User: Which surface of this Streptomyces phage tail assembly protein does the nanobody cover?

Target: MNAVSFDDLMGEANEKYAALPLKTRAGKTVNLRSLAMLPKEGRKTAEVLLKSMNSEGNDDSDDGTDKAEKTIRDFLTVVADDSAAMRAEVKDYPLAVLMILVEKYSGGTQSGEASGSAA

Starting nanobody: DVQLVESGGGLVQAGGSLRLSCAASGFHLGMFNAYWGRQAPGKGREWVSGIALLDDDTAYASSVKGRFTISRDNAKNTLYLQMNNLKPEDTALYYCARGFKLLPGYIYWGQGTQVTVSS

Backbone model:
């Protein structure tokens, strides 16, 4: 019976909590990491950003939508393994595209399946 | 392919109980607010209960508080509504949904499951 190593455990964690790879329009691949794989401060920041999506919307016109877009862009940037590349990629995404990316991120990184769906 | 599939509805006598289930796919429920709503014949859809992303804080409409309990099993990606002491006025098509408070126009609703309470 062989002992387990940190590298073995990290390999299993990377399979179970696989990142969602995103091919940016600039040609780089940025990996959107599972919340479970973030350093503690990054995970705290990401969770604060997600919770802020539950703040009360303003009665003013679209302040809630603008705040939501900024919050989603910030969240995606925090979970990315290259913050600058991610910020540049998502800064002009329409809300609908941001929402689709969040959906795929949540399903791909939180499902616990090693291979994740390519869908 | 985001899906929300409700089940567990049916015909029940007043005072009885039912447990509704909502199976989610294409995203992870734990990263969104999840809700139950209902629509009685000839009426608009009304909010029934919600459970907050991440921390599972719950809220209820006054008409169901103390009788209904919302819960979420993140491992099964499934939302539940335990309905006790059912009344004829609870008769409705019950829908689950997910979304964010800041984006009320981007709530995704399931197809619904019918609950009929006979007196």
């Amino acid at each position: 019976m062989n002992a387990v190593s940190f590298d073995d455990l990290m390999g299993e964690a990377n399979e179970k909590y696989a990142a969602l790879p995103l091919k940016t329009r600039a040609g780089k691949t940025v990996n959107l990491r599972s919340l479970a794989m973030l350093p503690k401060e990054g995970r705290k920041t990401a969770e604060v950003l997600l919770k802020s999506m539950n703040s009360e919307g303003n009665d003013d016109s679209d302040d809630g939508t603008d705040k939501a877009e900024k919050t989603i862009r910030d969240f995606l940037t925090v979970v990315a393994d290259d913050s600058a590349a991610m910020r540049a990629e998502v800064k002009d995404y329409p809300l609908a595209v941001l929402m689709i990316l969040v959906e795929k991120y949540s399903g791909g990184t939180q499902s616990g399946e090693a291979s994740g769906s390519a869908a | 392919d985001v899906q929300l599939v409700e089940s567990g509805g049916g015909l029940v006598q007043a005072g009885g109980s039912l447990r509704l289930s909502c199976a989610a796919s294409g995203f992870h429920l734990g990263m969104f607010n999840a809700y139950w709503g209902r629509q009685a014949p000839g009426k608009g859809r009304e909010w029934v209960s919600g459970i907050a992303l991440l921390d599972d804080d719950t809220a209820y409409a006054s008409s169901v508080k103390g009788r209904f309990t919302i819960s979420r099993d993140n491992a099964k990606n499934t939302l539940y509504l335990q309905m006790n002491n059912l009344k004829p006025e609870d008769t409705a098509l019950y829908y689950c949904a997910r979304g964010f408070k800041l984006l009320p126009g981007y709530i995704y609703w399931g197809q619904g499951t019918q609950v009929t309470v006979s007196s």

Reply: It covers a mostly helical surface, where hydrophobic target residues such as Leu50, Met53, Phe75, Leu95 and Met99 lie among polar ones such as Asn54, Glu103, Ser106 and Gln110. All three CDR loops take part. Numbering is sequential along each chain and follows no antibody scheme. The structures and the changes in binding are all computed, not measured.

User: With the starting nanobody as the working design, what does F32T do?

Reply: Phe32, in CDR1, rests against target Glu103. With threonine, the modelled interface deteriorates sharply. No reliable bound arrangement emerges, so the new contacts are unknown, but a small polar side chain probably cannot fill the space the ring occupies.

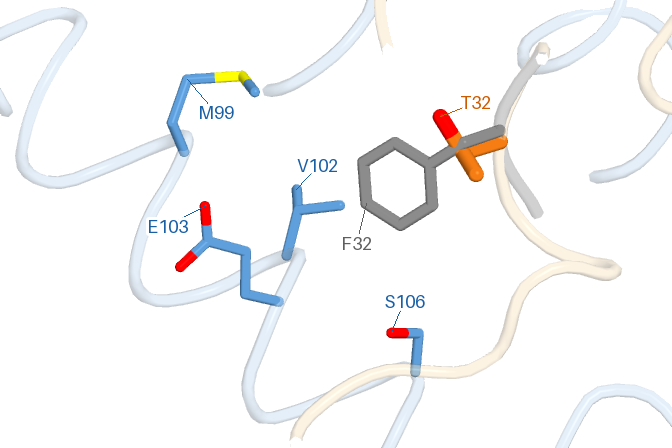
F32T overlaid on the working design's pose, with the old side chain gray, the new one orange, and target Met99, Val102, Glu103 and Ser106 blue. Throughout, dashed lines are the polar contacts of just the one model drawn; only those that persist from model to model count as bonds in the text.

User: What about L102T?

Reply: Leu102, in CDR3, forms a backbone-to-backbone hydrogen bond with target Met53 and nestles against that residue and target Lys67 and Ala68. Predicted binding is reduced, and the nanobody's placement becomes uncertain. Threonine has the same backbone groups, so the likelier loss is leucine's nonpolar reach.

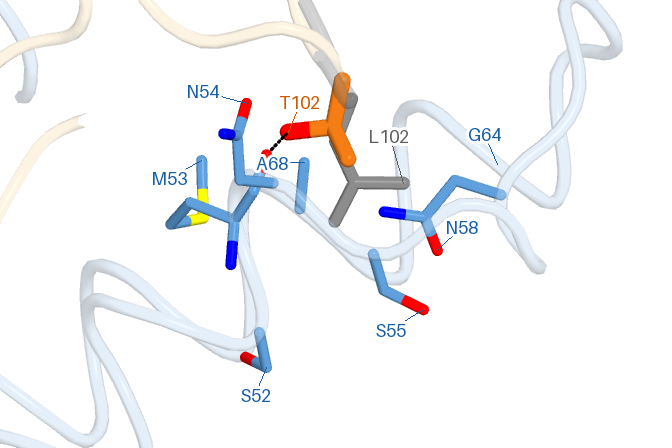
L102T near target Met53, Asn54, Gly64 and Ala68.

User: And its neighbor, K101I?

Reply: Lys101 also bonds to the backbone of target Met53, while touching target Asn54 and forming a salt bridge with target Glu56. The variant underperforms in silico and has no dependable pose. Isoleucine cannot pair with an acidic side chain, which may account for the drop.

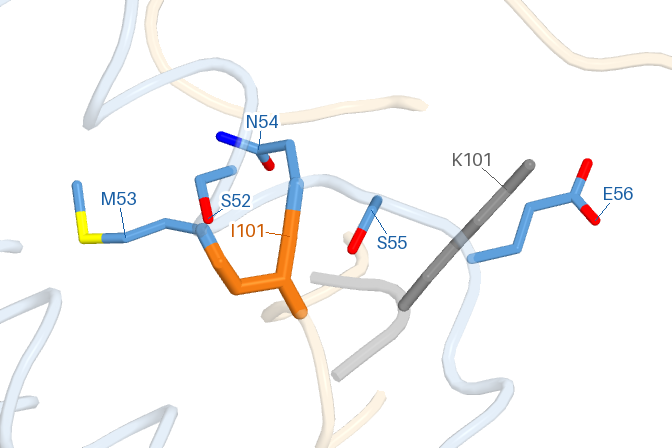
K101I beside target Met53, Asn54 and Glu56.

User: How does H28N/L53P fare?

Reply: His28, in CDR1, touches target Ser106 and Gln110, with a backbone hydrogen bond to the serine. Leu53, in CDR2, lies against target Leu50 and Lys51. The pair is predicted to be damaging, and the complex is poorly defined. Proline might distort CDR2 and asparagine might cover less surface, but this round cannot separate them.

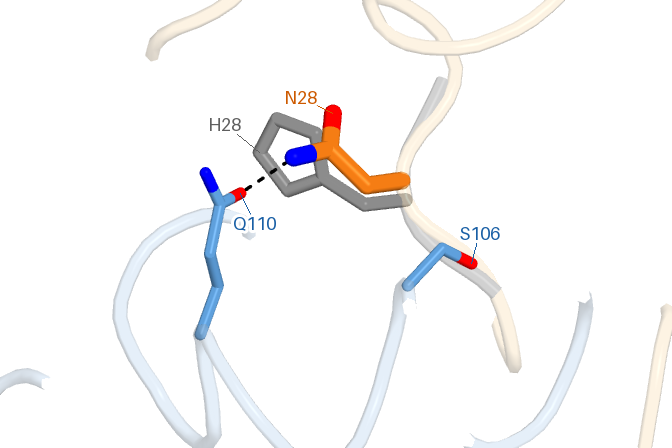
H28N with target Ser106 and Gln110.

User: What happens with K101L?

Reply: This again replaces the lysine that pairs with target Glu56. Predicted binding is greatly reduced, with no trustworthy placement. Both leucine and isoleucine fall short, suggesting that this polar stretch of the target prefers a charged, flexible partner. Why leucine costs more is unexplained.

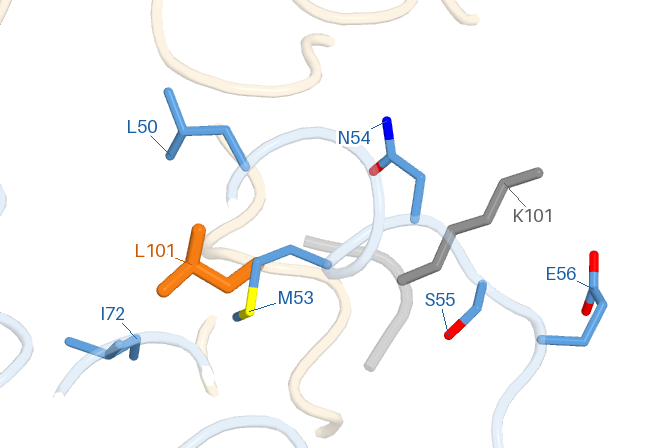
K101L superimposed on the working design's pose, near target Met53, Asn54 and Glu56.

User: And G26A/A52L?

Reply: Gly26, in CDR1, only grazes target Glu103, and Ala52, in CDR2, just brushes target Asn54. The modelled interface deteriorates severely, leaving no clear contacts to inspect. Both substitutions add bulk, so crowding or altered loop shape is plausible, though either could be responsible.

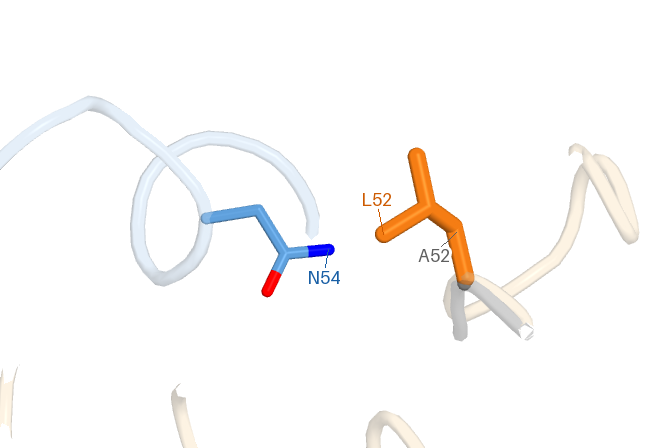
A52L overlaid on the working design's pose beside target Asn54.

User: What does H28S/L102Y do?

Reply: It replaces the histidine against target Ser106 and Gln110, and the leucine against target Met53, Lys67 and Ala68. The combination is predicted to diminish binding greatly, and its pose is unresolved. Serine may be too small, tyrosine too large, or both.

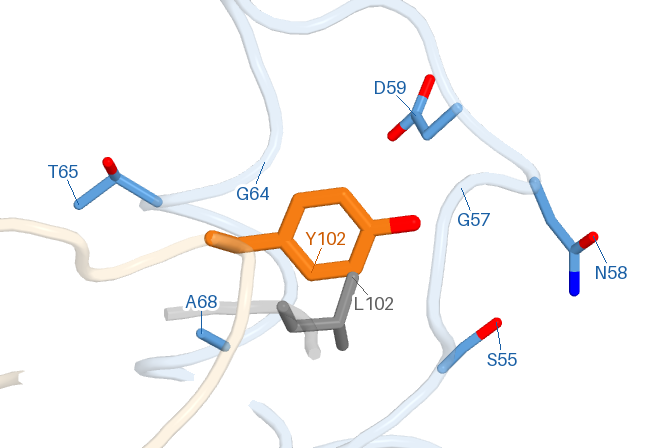
L102Y among target Ser55, Gly64, Thr65 and Ala68.

User: How about F27Y/Y106R?

Reply: Binder Phe27, in CDR1, leans on target Glu103, and binder Tyr106, in CDR3, covers target Leu95. This variant underperforms badly in silico, without settling into a credible position. Arginine seems a poor partner for leucine, although the hydroxyl added at position 27 could also contribute.

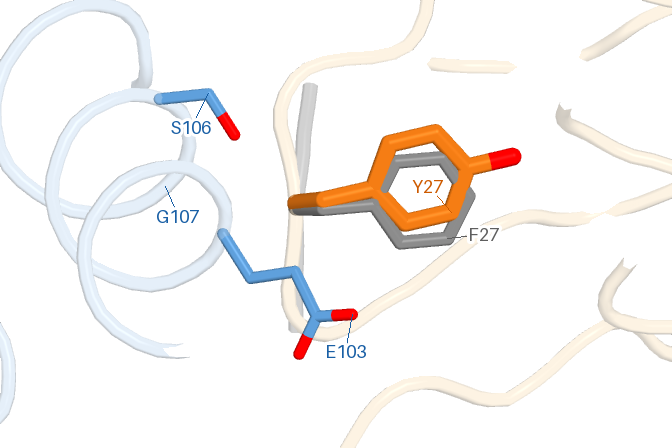
F27Y laid onto the working design's pose, near target Glu103, Ser106 and Gly107.

User: What about K101L/L102V?

Reply: These are the two CDR3 residues that hydrogen-bond to the backbone of target Met53. Changing both is predicted to be highly damaging, and no firm pose appears. K101L already carries a large penalty alone, so the round says little about the shorter valine.

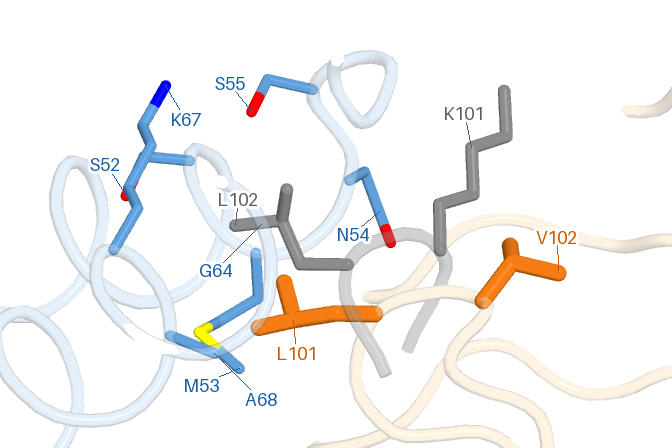
K101L/L102V overlaid on the working design's pose, with target Met53, Asn54, Lys67 and Ala68.

User: And M31E?

Reply: Met31, in CDR1, reaches among target Leu50, Phe75, Tyr105, Ser106 and Gln110. Predicted binding is sharply reduced. The variant cannot be placed reliably, but burying a negative charge beside leucine and aromatic rings would probably be costly. The starting nanobody remains the working design.

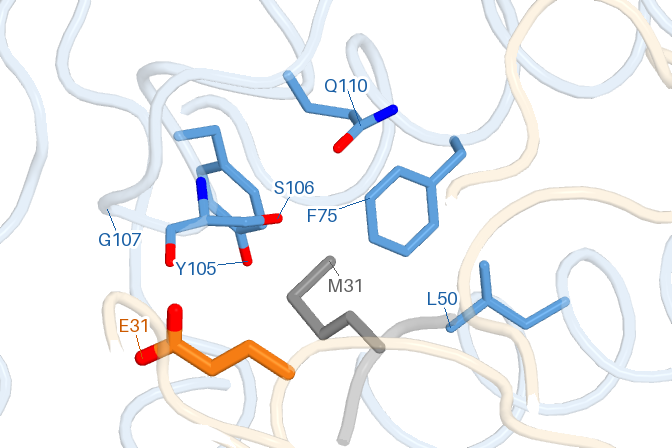
M31E among target Leu50, Phe75, Tyr105 and Gln110.

User: What comes of G26D/F100Y?

Reply: Gly26 skims target Glu103, while Phe100, in CDR3, sits against target Met53 and Met99. The modelled interface improves, and this becomes the working design. Asp26 still hardly meets the glutamate, and Tyr100 keeps both methionine contacts. Tyrosine preserves a ring suited to those flexible, nonpolar side chains, but the contacts explain neither the gain nor which substitution supplies it.

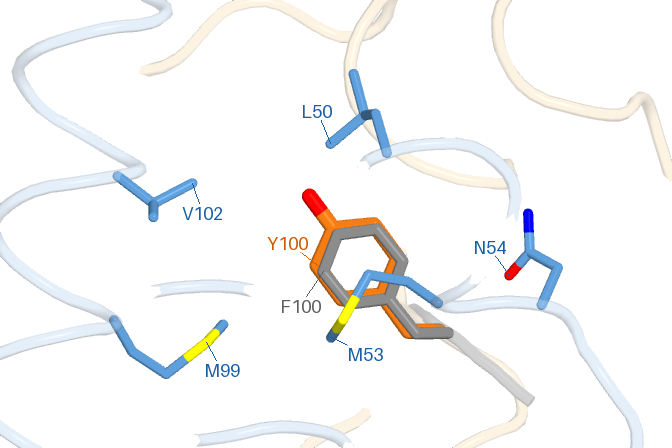
F100Y with target Leu50, Met53, Asn54 and Met99.

User: On that background, what does L53Y/K101V do?

Reply: Binder Leu53 contacts target Leu50 and Lys51. Lys101 has backbone hydrogen bonds to target Met53 and now Asn54, plus its salt bridge to target Glu56. The pair underperforms heavily in silico, with no convincing bound arrangement. Valine fits the pattern of nonpolar residues faring poorly at position 101, though the bulkier tyrosine may share the blame.

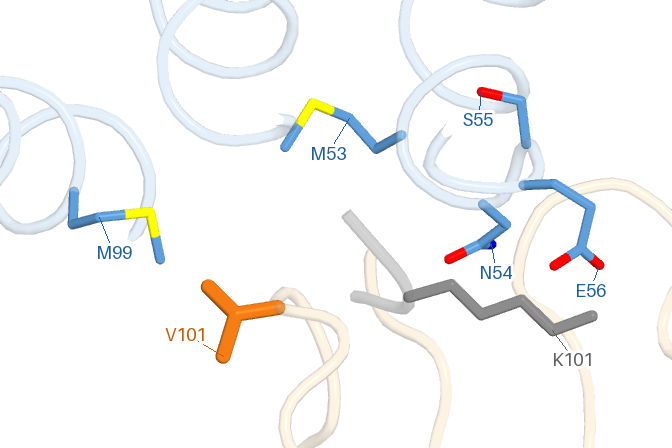
K101V superimposed on the working design's pose, near target Met53, Asn54 and Glu56.

User: What about M31F?

Reply: In the working design, Met31 touches target Leu50, Phe75, Tyr105 and Ser106. Phenylalanine is predicted to boost binding and is carried forward. It keeps those partners and also reaches target Leu35 and Gln110. A broad, rigid ring probably fills this largely hydrophobic pocket more completely than methionine's slender chain.

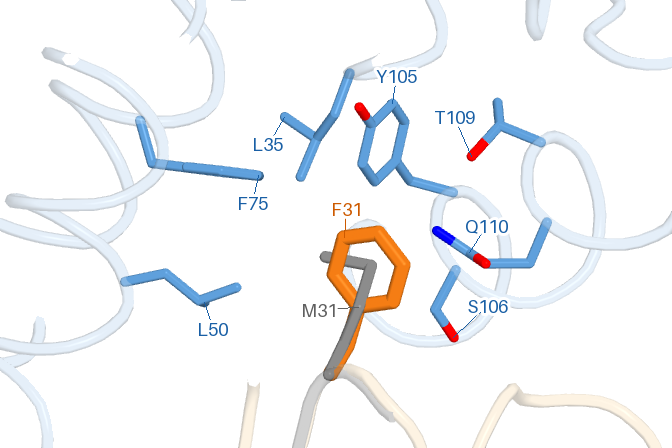
M31F among target Leu35, Leu50, Phe75, Tyr105 and Gln110.

User: And F31N?

Reply: This removes the ring lying among target Leu35, Leu50, Phe75, Tyr105, Ser106 and Gln110. The modelled interface deteriorates drastically, and the pose becomes uncertain. As with glutamate, a polar group likely gives up contact with water for little return in this pocket. Phe31 stays.

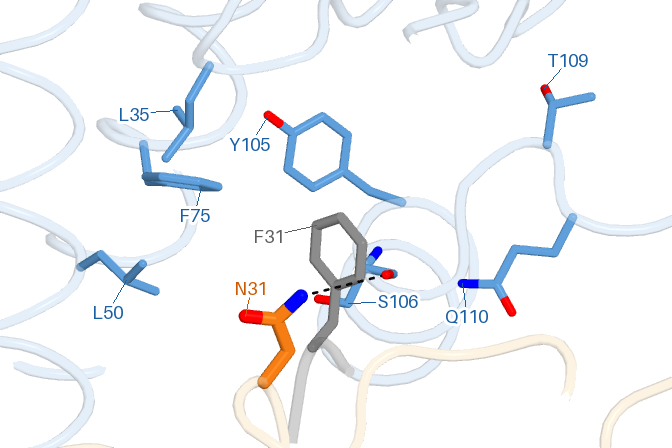
F31N beside target Leu35, Leu50, Phe75 and Tyr105.

User: What does G30L do?

Reply: Gly30, in CDR1, has no consistent contact with the target. The leucine variant outperforms the working design in silico and takes its place. Leu30 only brushes target Gln110, but binder Phe32 regains the contact with target Glu103 that it has in the starting design. Replacing a flexible glycine may steady the loop, which would help its neighbors indirectly.

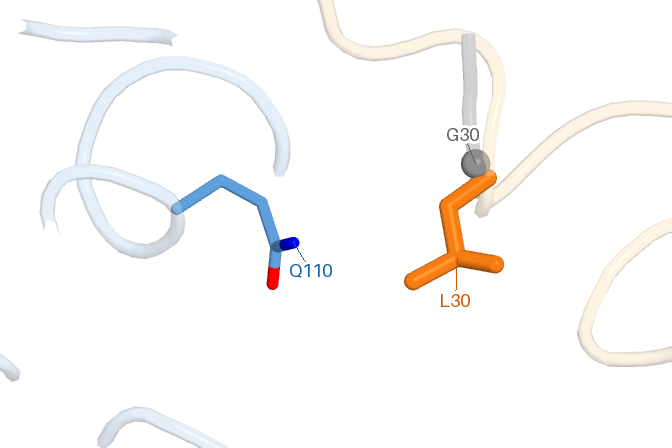
G30L near target Gln110.

User: How does H28Y fare?

Reply: His28 still touches target Ser106 and Gln110 and makes its backbone hydrogen bond to the serine. Tyrosine is predicted to be strongly damaging. It retains those interactions and even reaches target Ala118, yet binder Phe32 loses contact with target Glu103. The larger ring may shift CDR1, so that a new contact at the edge comes at the expense of the fit elsewhere.

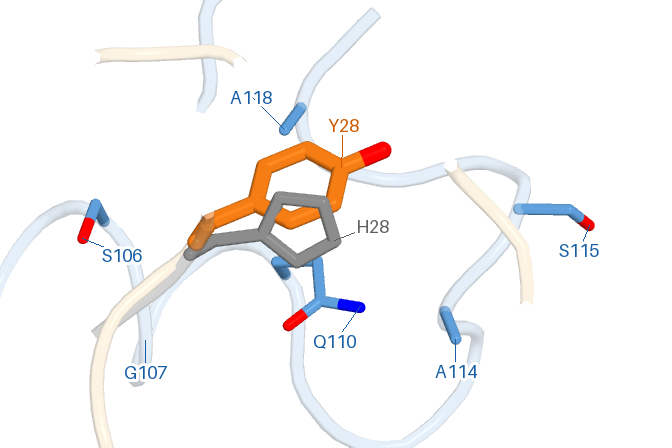
H28Y with target Ser106, Gln110 and Ala118.

User: What about H28N/Y106M?

Reply: His28 lies against target Ser106 and Gln110, and binder Tyr106 against target Leu95. Predicted binding is reduced. Asn28 keeps its interactions with the serine, but both it and binder Phe31 lose target Gln110. Binder Met106 touches target Met99 as well as Leu95. Looser packing around the glutamine may matter, though neither substitution can be singled out.

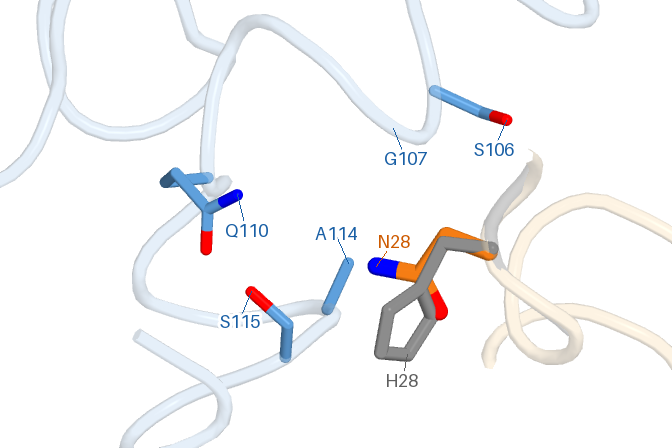
H28N near target Ser106, Gln110 and Ala114.

User: And H28N alone?

Reply: Only the histidine against target Ser106 and Gln110 changes, and this too is predicted to diminish binding. Asn28 keeps both contacts and the backbone hydrogen bond, so the contacts offer no explanation. Histidine's ring may simply match the surface better than a small amide does.

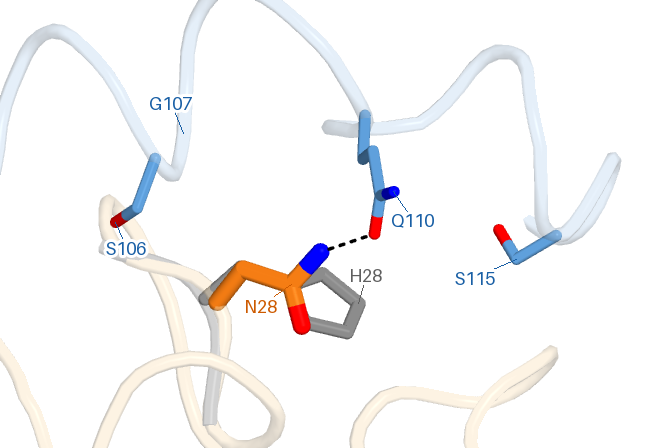
H28N beside target Ser106, Gly107, Gln110 and Ser115.

User: What happens with H28S/F31L?

Reply: Both binder residues touch target Ser106 and Gln110, and Phe31 in the working design also meets target Leu35, Leu50 and Tyr105. The modelled interface deteriorates. Ser28 preserves the histidine's contacts, but Leu31 reaches neither target leucine. Elsewhere, binder Phe32 loses target Glu103 and binder Tyr100 loses target Leu50, while binder Tyr106 gains target Met99. An underfilled pocket is a reasonable inference, although the serine may contribute too.

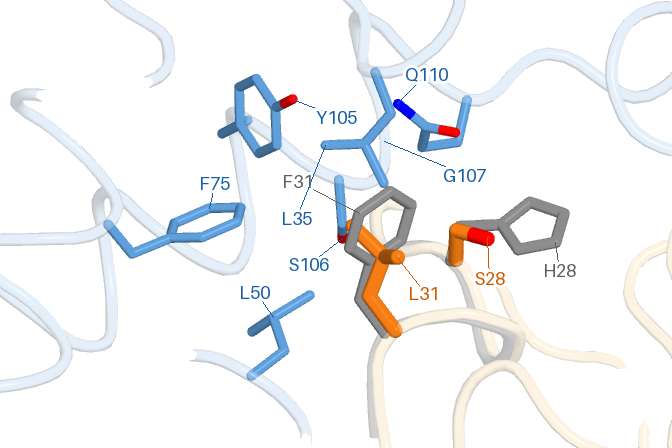
H28S/F31L with target Leu35, Leu50, Tyr105, Ser106 and Gln110.

User: Which design comes out best overall?

Reply: The one carrying G26D/G30L/M31F/F100Y. Its predicted binding is greatly improved over the start, and its interface is modelled with confidence.

Final nanobody: DVQLVESGGGLVQAGGSLRLSCAASDFHLLFFNAYWGRQAPGKGREWVSGIALLDDDTAYASSVKGRFTISRDNAKNTLYLQMNNLKPEDTALYYCARGYKLLPGYIYWGQGTQVTVSS

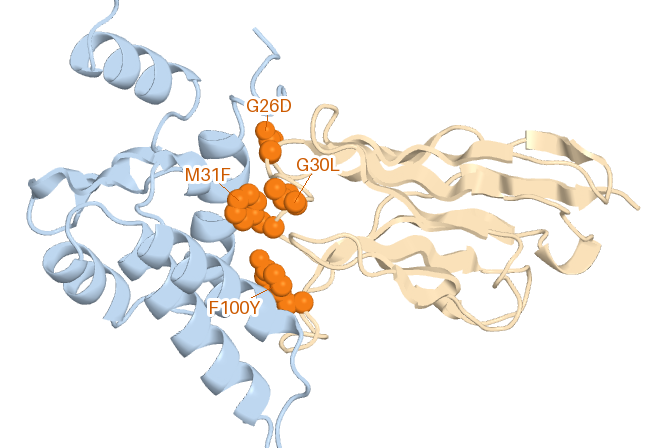
The whole final complex, with the target pale blue, the nanobody pale orange, and the side chains of G26D/G30L/M31F/F100Y as orange spheres.

User: What does this target want from a binder?

Reply: In CDR1, the predictions favor a large hydrophobic residue at position 31, with phenylalanine the best of those tried against target Leu35, Leu50 and Tyr105. They prefer phenylalanine to threonine at 32, leucine to glycine at 30, and histidine to asparagine or tyrosine at 28.

In CDR3, they favor Lys101 and Leu102, whose backbones bond to target Met53. The lysine's salt bridge is absent from the final model, so charge pairing may be only part of its value. Tyr100 covers target Leu50, Met53 and Met99, but its advantage is seen only together with Asp26.

Other binder residues complete the modelled interface without being tested singly. Leu53 and Leu54 cover target Leu50 and Lys51, Leu103 and Tyr106 meet target Leu95, Asn33 hydrogen-bonds to target Asn54, and Arg98 forms a salt bridge with target Glu103.

The predictions argue against polar or acidic residues at binder position 31, branched hydrophobic ones at 101, threonine at 32 or 102, and a bulkier ring at 28, even when that ring touches more of the target.